Mutating a nanobody against an archaeal lipoate–protein ligase

The target was an archaeal lipoate–protein ligase, possibly a single domain of it: MLGKSVYKVPDGKLLKISLEFQGEKIISVKITGDFFLYPEEGIEAIEKSLSGKKLDRKLIAGEVSRAVQKNSIELFGISAEGIAEGVLLAGGAAK

The starting nanobody, numbered sequentially rather than by an antibody scheme, was: QVQLQESGGGLVEAGGSLRLSCLGSGLHFSIIDMGWFRQAPGKEREFVASIGWIDGDLNYADSVKGRFTISRDNAKNTVYLQMSSLKPEDTAVYYCAGTISTKASVWGQGTQVTVSS

Co-folded model of the target and the binder:
């Protein structure tokens, strides 16, 4: 299944999520938007960390947080919880 | 390929002023939001200011409001940070960053600003 979302993080930036999933299992995620993130390659580490994970808010936020810590990623205008919300919205919009 | 190059850093006395420049190359001017960030030794990189291209939205960190002004000159592919009333705690490496809607971010290499008392 394929889903997309556009989510404005409260007091933050815009997240655009493209989600591929089967049942409750994430296959792949693409994360874009007008947020700032350092280092530049950090977004790919976050995307890869979500593959194979359950489509669940707390689990997704936890996986993003671990990827951020592991890869020394700095997020500006978005958060692990914001990404989790965007992913869940994309799952809810799937056709 | 998008590249950003900062300039204008240096040593300045407290209360003084500096203007930082960020020259972009390979930019598609109509879709790039720009920002300035800084990192002091032993501290996390922090947001300073941003300017939205489409809506011109200006955002400033509370610590610099009223002292710093971000602006852009699209004819010169340049973003500026005018810094005034500088304090020793403004000492940091200042980074320019740009956000392209199809990518996360691009970053310059940084320019050192040192504010002496």
């Amino acid at each position: 299944m394929l889903g997309k979302s556009v989510y404005k993080v409260p007091d933050g930036k815009l997240l655009k999520i493209s989600l591929e999933f089967q049942g409750e299992k994430i296959i792949s995620v693409k994360i874009t938007g007008d947020f700032f993130l350092y280092p530049e390659e950090g977004i790919e580490a976050i995307e890869k960390s979500l593959s194979g994970k359950k489509l669940d808010r707390k689990l997704i936020a936890g996986e993003v947080s671990r990827a951020v810590q592991k890869n020394s990623i700095e997020l500006f205008g978005i958060s692990a919880e914001g990404i989790a919300e965007g992913v869940l919205l994309a799952g809810g919009a799937a056709k | 390929q998008v590249q950003l190059q900062e300039s204008g850093g240096g040593l300045v006395e407290a209360g003084g002023s500096l203007r930082l420049s960020c020259l972009g190359s390979g930019l598609h001017f109509s879709i790039i939001d720009m920002g300035w960030f800084r990192q002091a030794p032993g501290k996390e990189r922090e947001f300073v200011a941003s300017i939205g291209w489409i809506d011109g939205d200006l955002n400033y960190a509370d610590s610099v409001k009223g002292r710093f002004t971000i602006s852009r000159d699209n004819a010169k592919n340049t973003v500026y940070l005018q810094m005034s009333s500088l304090k020793p705690e403004d000492t940091a490496v200042y980074y320019c960053a740009g956000t392209i809607s199809t990518k996360a971010s691009v970053w310059g290499q940084g320019t050192q600003v040192t504010v002496s008392s």

All structures and binding outcomes here were predicted by computation, and none was measured in an experiment.

The first variant put glutamate in place of the nanobody's Asp33, in CDR1, and asparagine in place of Lys103, in CDR3. Asp33 lay near the like-charged target Asp34, while Lys103 had no consistent partner. The pair was predicted to be neutral, so the starting design remained the current lead. Glu33 formed a salt bridge with target Lys13 and rested against Phe36 but was still close to Asp34, and Asn103 only grazed target Lys30 and Thr32. The added contacts brought no evident net gain.

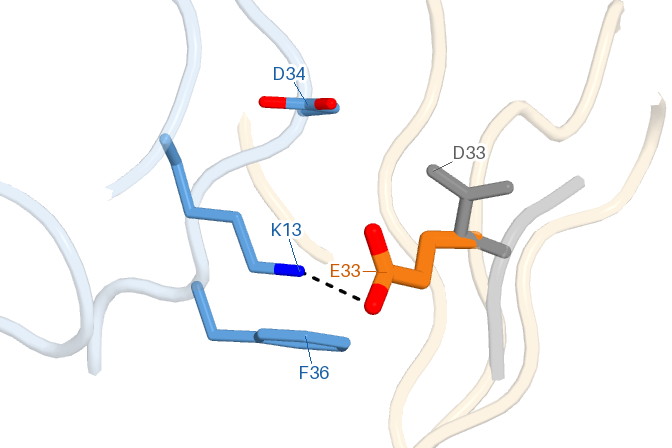
Glutamate in place of Asp33, with the old side chain gray, the new one orange, and target Lys13, Asp34 and Phe36 blue. In every panel, a dashed line is a polar contact in that particular model; some don't hold up in repeat predictions, and the text doesn't count them.

Next came phenylalanine in place of Asn59, in CDR2, and threonine in place of Ser101, in CDR3. The old residues brushed target Lys13 and Thr32, respectively. This variant was predicted to be deleterious. It gave no reliable bound structure, so contacts could not show which mutation was responsible.

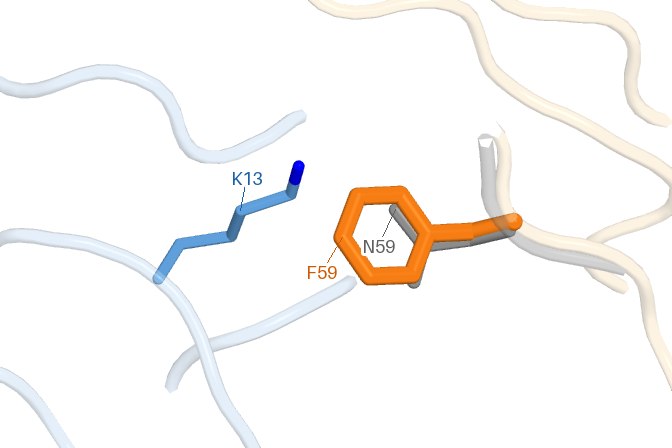
Phenylalanine in place of Asn59, overlaid on the earlier design's pose beside target Lys13.

Another variant combined phenylalanine in place of His28 and glutamate in place of Asp33, both in CDR1, with serine in place of Thr102, in CDR3. His28 had no lasting contact, Asp33 sat near target Asp34, and Thr102 skimmed target Thr32. Predicted to be beneficial, the trio became the current lead. Glu33 again reached target Lys13 and Phe36 while staying near Asp34, Phe28 found no regular partner, and Ser102 grazed target Lys30. The nanobody's Thr99 also gained contact with target Phe35. Glutamate's longer reach may have helped, but it had also appeared in a neutral variant and could not take the credit alone.

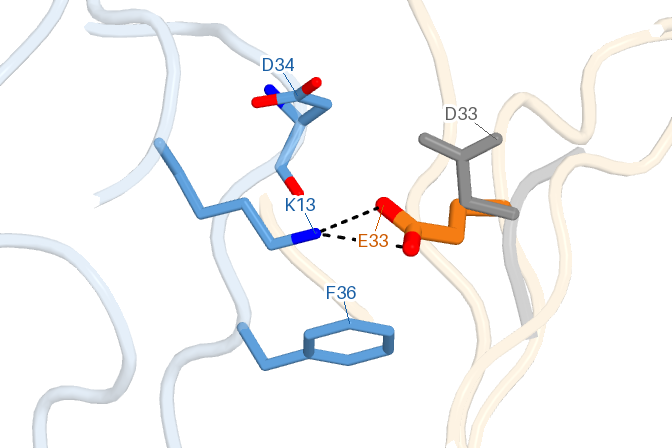
Glutamate in place of Asp33, with target Lys13, Asp34 and Phe36.

On that background, CDR3 received glutamine in place of Ser101 and phenylalanine in place of Ser105. Ser101 lightly touched target Thr32, and Ser105 hydrogen-bonded to the backbone of target Leu37. The result was predicted to be deleterious. Gln101 made no consistent contact, while Phe105 spread over target Phe35, Phe36, Leu37, Glu40 and Ile43. The nanobody's Ser50 and Thr99 gained hydrogen bonds, but its Thr99 and Val106 lost packing. The ring's extra surface may not have repaid the loss of serine's hydrogen bond and the disturbance nearby.

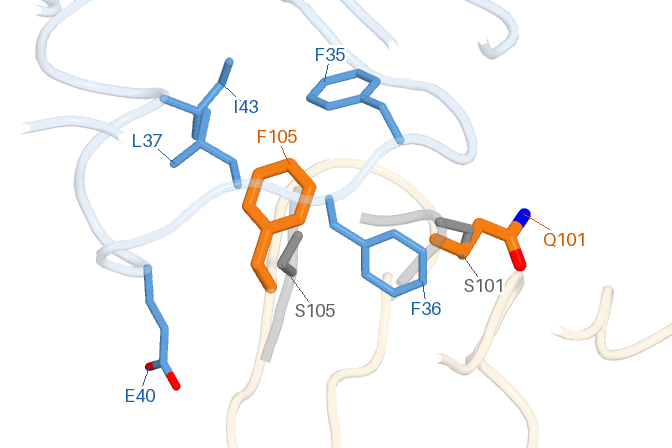
Phenylalanine in place of Ser105 and glutamine in place of Ser101, with target Phe35, Phe36, Leu37, Glu40 and Ile43.

Asparagine in place of Ser105 was then tried alone, changing the side chain that bonded to the backbone of target Leu37. It was predicted to be strongly deleterious, and the nanobody could not be placed with confidence. Since asparagine can also form hydrogen bonds, the site probably depended on serine's small size and geometry as well as its polarity.

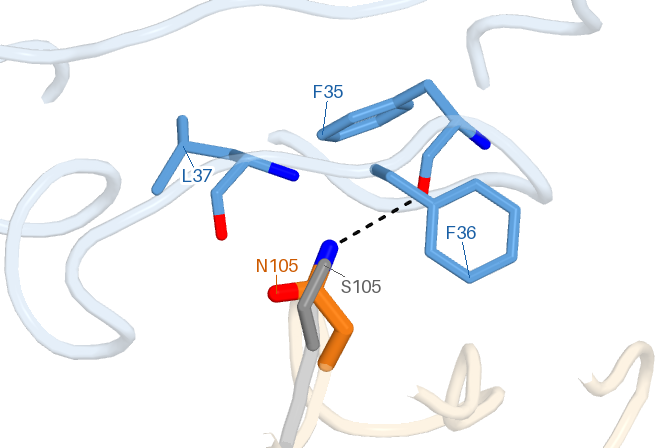
Asparagine in place of Ser105, with target Phe35, Phe36 and Leu37.

The following variant had proline in place of Gly35, in CDR1, and tyrosine in place of Ser50, in CDR2. Both old residues grazed target Phe36, and Ser50 also brushed target Lys13. Together the mutations were predicted to be strongly deleterious. No dependable complex emerged. Proline may have strained the backbone, or tyrosine may have crowded the target's Phe36.

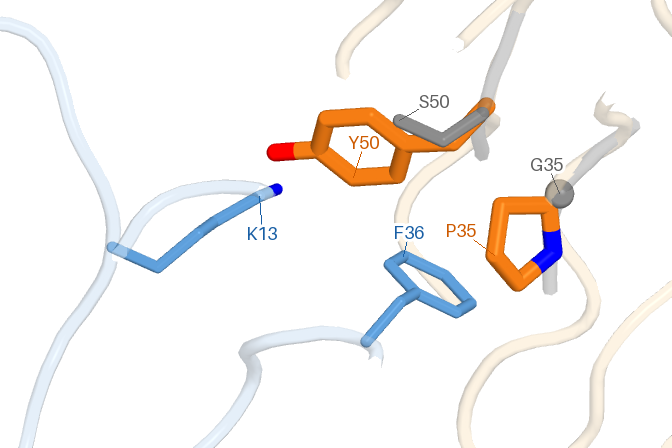
Tyrosine in place of Ser50 and proline in place of Gly35, overlaid on the earlier pose with target Lys13 and Phe36.

Arginine in place of Ser50 was paired with leucine in place of Val106, in CDR3. Ser50 just reached target Lys13 and Phe36, and Val106 rested on target Glu40. This combination was predicted to be deleterious. Arg50 brought a positive charge close to target Lys13, and Leu106 kept only faint contact with target Glu40. Repulsion, looser packing or both probably outweighed a new contact between the nanobody's Ser105 and target Phe36.

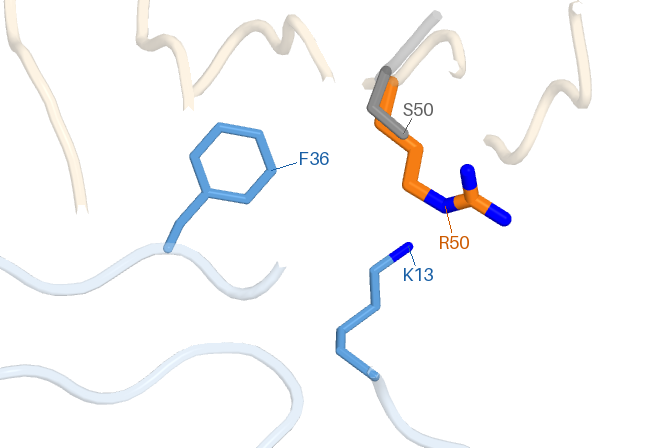
Arginine in place of Ser50, with target Lys13 and Phe36.

Within CDR3, methionine went in place of Ala104 and serine in place of Val106. The alanine lay against target Phe35 and Ile43, and the valine against target Glu40. The pair was predicted to be deleterious. Met104 kept alanine's partners and added target Thr32, but Ser106 hardly reached target Glu40. The nanobody's Ile32 met target Asp34, while its Thr99 traded packing against target Phe35 and Phe36 for a hydrogen bond to the Phe35 backbone. The packing lost may have mattered more than the contacts gained.

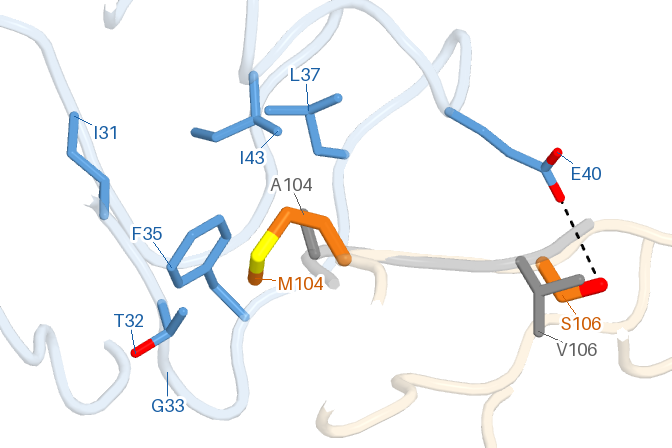
Methionine in place of Ala104 and serine in place of Val106, with target Ile31, Thr32, Gly33, Phe35, Leu37, Glu40 and Ile43.

Methionine in place of Ala104 was also combined with isoleucine in place of Ala97, another CDR3 residue. Ala104 touched target Phe35 and Ile43, and Ala97 sat against target Phe36. The effect was predicted to be strongly deleterious, with no trustworthy binding arrangement. A branched side chain at position 97 may have left too little room for the target's ring, although that mutation was never tested alone.

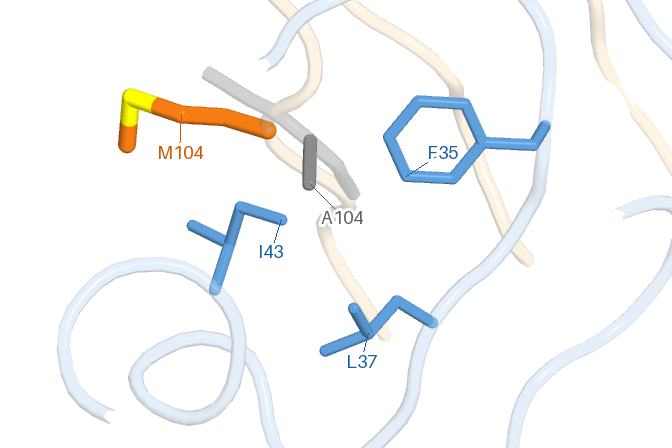
Methionine in place of Ala104, overlaid on the earlier pose with target Phe35, Leu37 and Ile43.

Three mutations followed together: proline in place of Glu33, serine in place of Gly35 and, in CDR3, phenylalanine in place of Gly98. Glu33 paired with target Lys13 and leaned on Phe36, which both glycines grazed. The set was predicted to be strongly deleterious, and no convincing complex formed. Plausible causes included the removed charge, altered backbone geometry and added bulk around target Phe36.

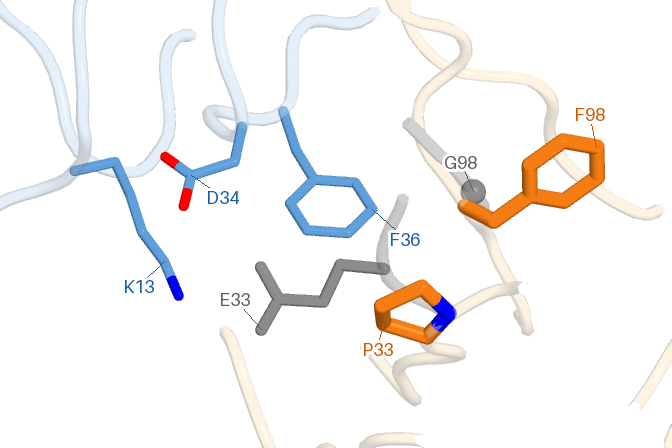
Proline in place of Glu33 and phenylalanine in place of Gly98, with target Lys13, Asp34 and Phe36.

The next variant carried phenylalanine in place of Glu33, asparagine in place of Gly35 and aspartate in place of Thr99. All three old residues bordered target Phe36. Glu33 also bridged to target Lys13, and Thr99, in CDR3, lay against target Asp34 and Phe35. This was predicted to be strongly deleterious. Without a reliable structure the cause stayed uncertain, but an aspartate beside the target's Asp34 would be expected to repel it.

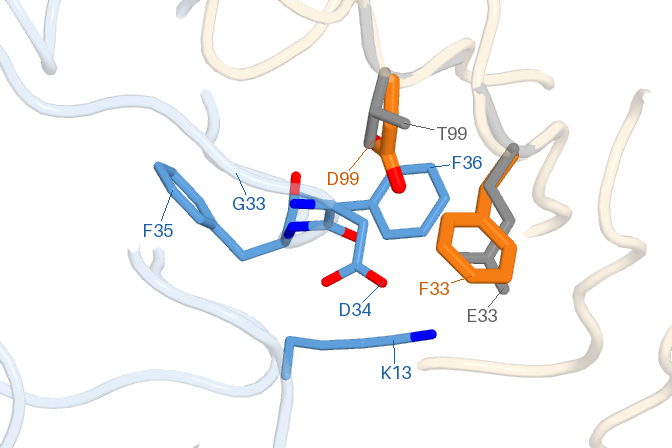
Phenylalanine in place of Glu33 and aspartate in place of Thr99, overlaid on the earlier pose with target Lys13 and Gly33 through Phe36.

Arginine was then put in place of both Thr99 and Ala104. Thr99 contacted target Asp34, Phe35 and Phe36, and Ala104 contacted target Phe35 and Ile43. The double mutation was predicted to be beneficial and became the current lead. Arg99 kept threonine's partners, while Arg104 settled against target Glu40. The nanobody's Ser102 and Lys103 gained packing against target Thr32, and Ser102 formed a backbone-to-backbone hydrogen bond with target Gly33, though framework Trp107 lost its bond to target Glu40. Long, positive side chains probably suited this acidic surface, but their separate contributions were unresolved.

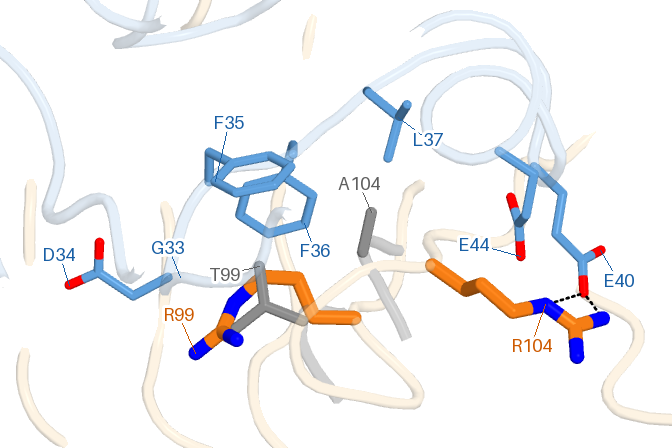
Arginine in place of Thr99 and Ala104, with target Gly33 through Leu37, Glu40 and Glu44.

Asparagine in place of Lys103 was next tested alone. In the current lead, the lysine lay against target Thr32 and Ile43 and formed a salt bridge with Glu47. The mutation was predicted to be beneficial and was carried forward. Asn103 kept both packing partners and gave up the salt bridge, so the contacts did not explain the gain. The same mutation had earlier been part of a neutral pair, suggesting that its value depended on the surrounding sequence.

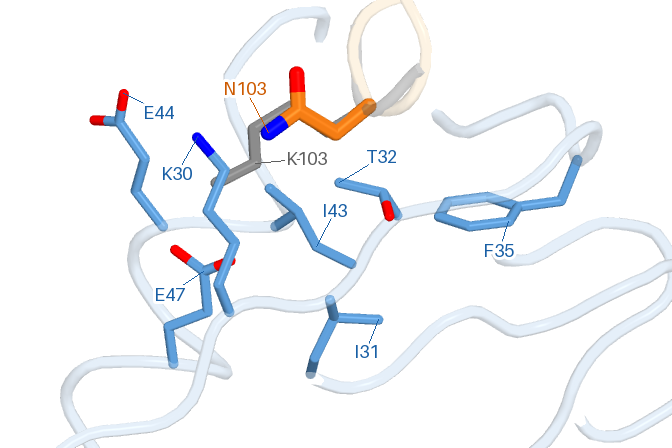
Asparagine in place of Lys103, with target Lys30, Ile31, Thr32, Phe35, Ile43, Glu44 and Glu47.

Tyrosine in place of Ser105 changed a residue that now both touched target Leu37 and hydrogen-bonded to its backbone. This variant was predicted to be strongly deleterious. Tyr105 bonded to the backbone of target Phe35 instead and covered Phe35, Phe36, Leu37 and Glu40. The nanobody's Glu33 regained a salt bridge with target Lys13, but Arg99 lost its packing against target Phe35, as did Val106 against target Glu40. As with phenylalanine, a large ring seemed to cost both the Leu37 bond and the fit of its neighbors.

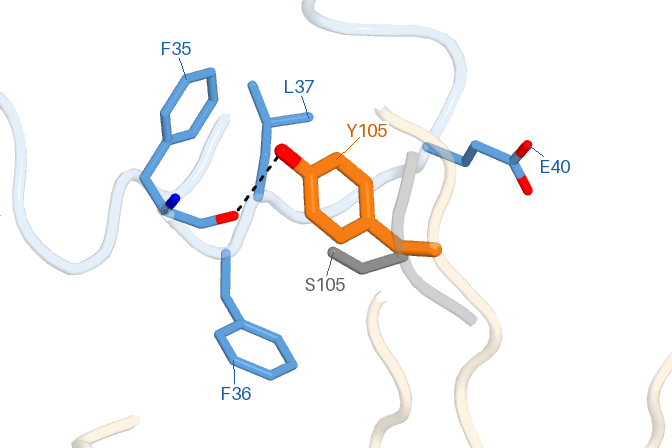
Tyrosine in place of Ser105, with target Phe35, Phe36, Leu37 and Glu40.

Serine in place of Glu33 came with aspartate in place of Ser105. Glu33 rested on target Phe36, and Ser105 held the backbone of target Leu37. The two were predicted to be strongly deleterious, leaving no credible bound pose. Charged aspartate cannot donate a hydrogen bond as serine's hydroxyl can, which may have mattered, as may the shorter side chain at position 33.

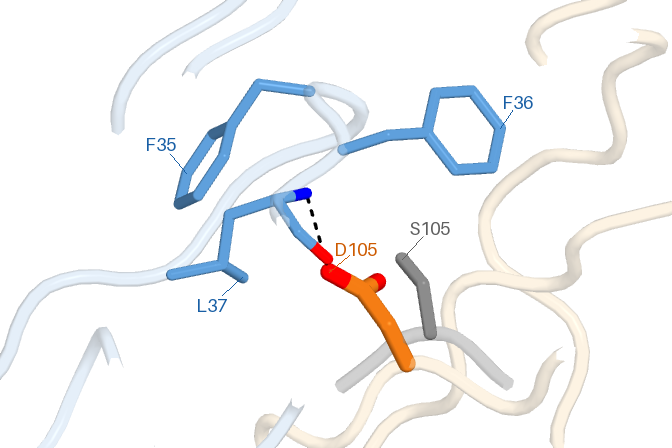
Aspartate in place of Ser105, with target Phe35, Phe36 and Leu37.

Lysine was tried in place of Arg104, which in the current lead lay along target Glu40 and Glu41 and formed a salt bridge with Glu44. The swap was predicted to be deleterious. Lys104 kept the packing but paired with target Glu41 instead. Positive charge alone was apparently insufficient, and arginine's longer reach and broad guanidinium group may have suited the target's Glu44 better.

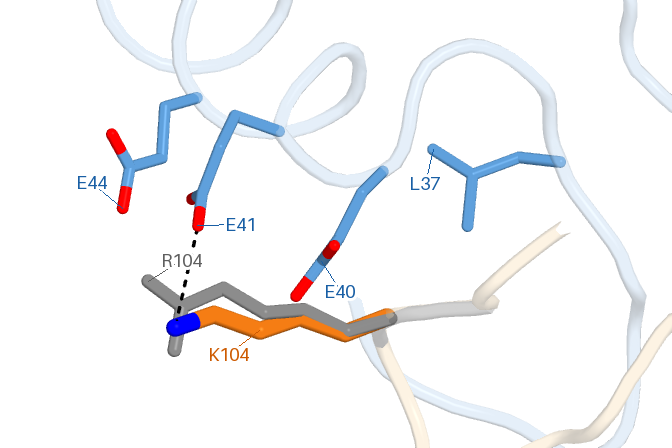
Lysine in place of Arg104, with target Leu37, Glu40, Glu41 and Glu44.

Another CDR3 variant put lysine in place of Arg99, phenylalanine in place of Ile100 and glycine in place of Asn103. Arg99 bonded to the backbone of target Gly33 and lay across Asp34, Phe35 and Phe36. Ile100 grazed target Glu40, and Asn103 contacted target Thr32 and Ile43. The combination was predicted to be strongly deleterious. Lys99 bonded to the backbone of target Asp34 instead and lost Phe35, while Phe100 and Gly103 made only glancing contacts. Arg104 gained packing against target Glu44, but framework Arg45 lost its packing against target Glu74, and Ser102 let go of target Thr32 and Gly33. The loop had probably loosened along that target strand.

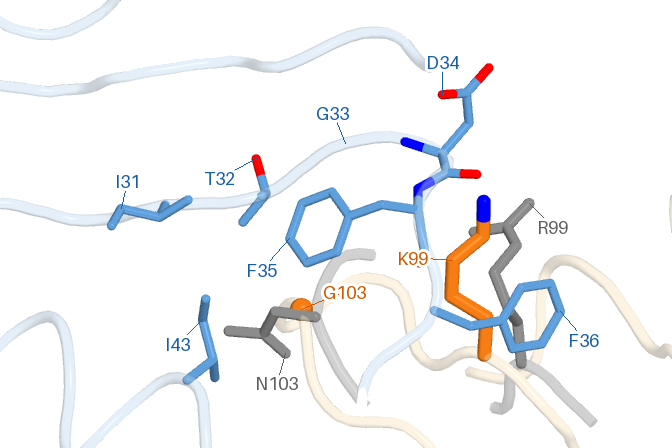
Lysine in place of Arg99 and glycine in place of Asn103, with target Ile31 through Phe36 and Ile43.

The best design overall carried Phe28, Glu33, Arg99, Ser102, Asn103 and Arg104. Together these mutations were predicted to be strongly beneficial relative to the start, with a confidently modelled interface. Its sequence was: QVQLQESGGGLVEAGGSLRLSCLGSGLFFSIIEMGWFRQAPGKEREFVASIGWIDGDLNYADSVKGRFTISRDNAKNTVYLQMSSLKPEDTAVYYCAGRISSNRSVWGQGTQVTVSS

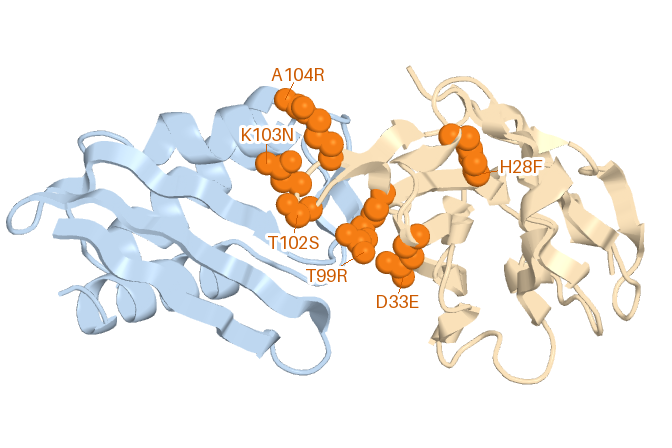
The whole final complex, with the target pale blue, the nanobody pale orange and the mutated side chains as orange spheres.

The predictions favored a binder fitted closely around the target's Phe36, which was contacted by the nanobody's Glu33, Phe37, Ala97 and Arg99. The unmutated framework supplied much of the remaining interface: aromatic Phe37 and Trp107 met target Phe76, Trp107 also held target Leu37 and Tyr38, and Arg45 paired with target Glu74. In CDR3, the models favored arginine at 99 along target Gly33 to Phe36, arginine at 104 facing target Glu40, Glu41 and Glu44, and valine at 106 against target Glu40. Compact polar residues completed the loop, with Ser102 and Asn103 beside target Thr32 and Ser105 bonded to the backbone of target Leu37.

The clearest things to avoid for predicted binding were replacing the nanobody's Ser105 with anything larger and exchanging its Arg104 for lysine. Less certainly, because the mutations came in groups, the predictions also disfavored bulk at nanobody positions 35, 50, 97 and 98, positive charge next to target Lys13, and an acidic residue at nanobody position 99.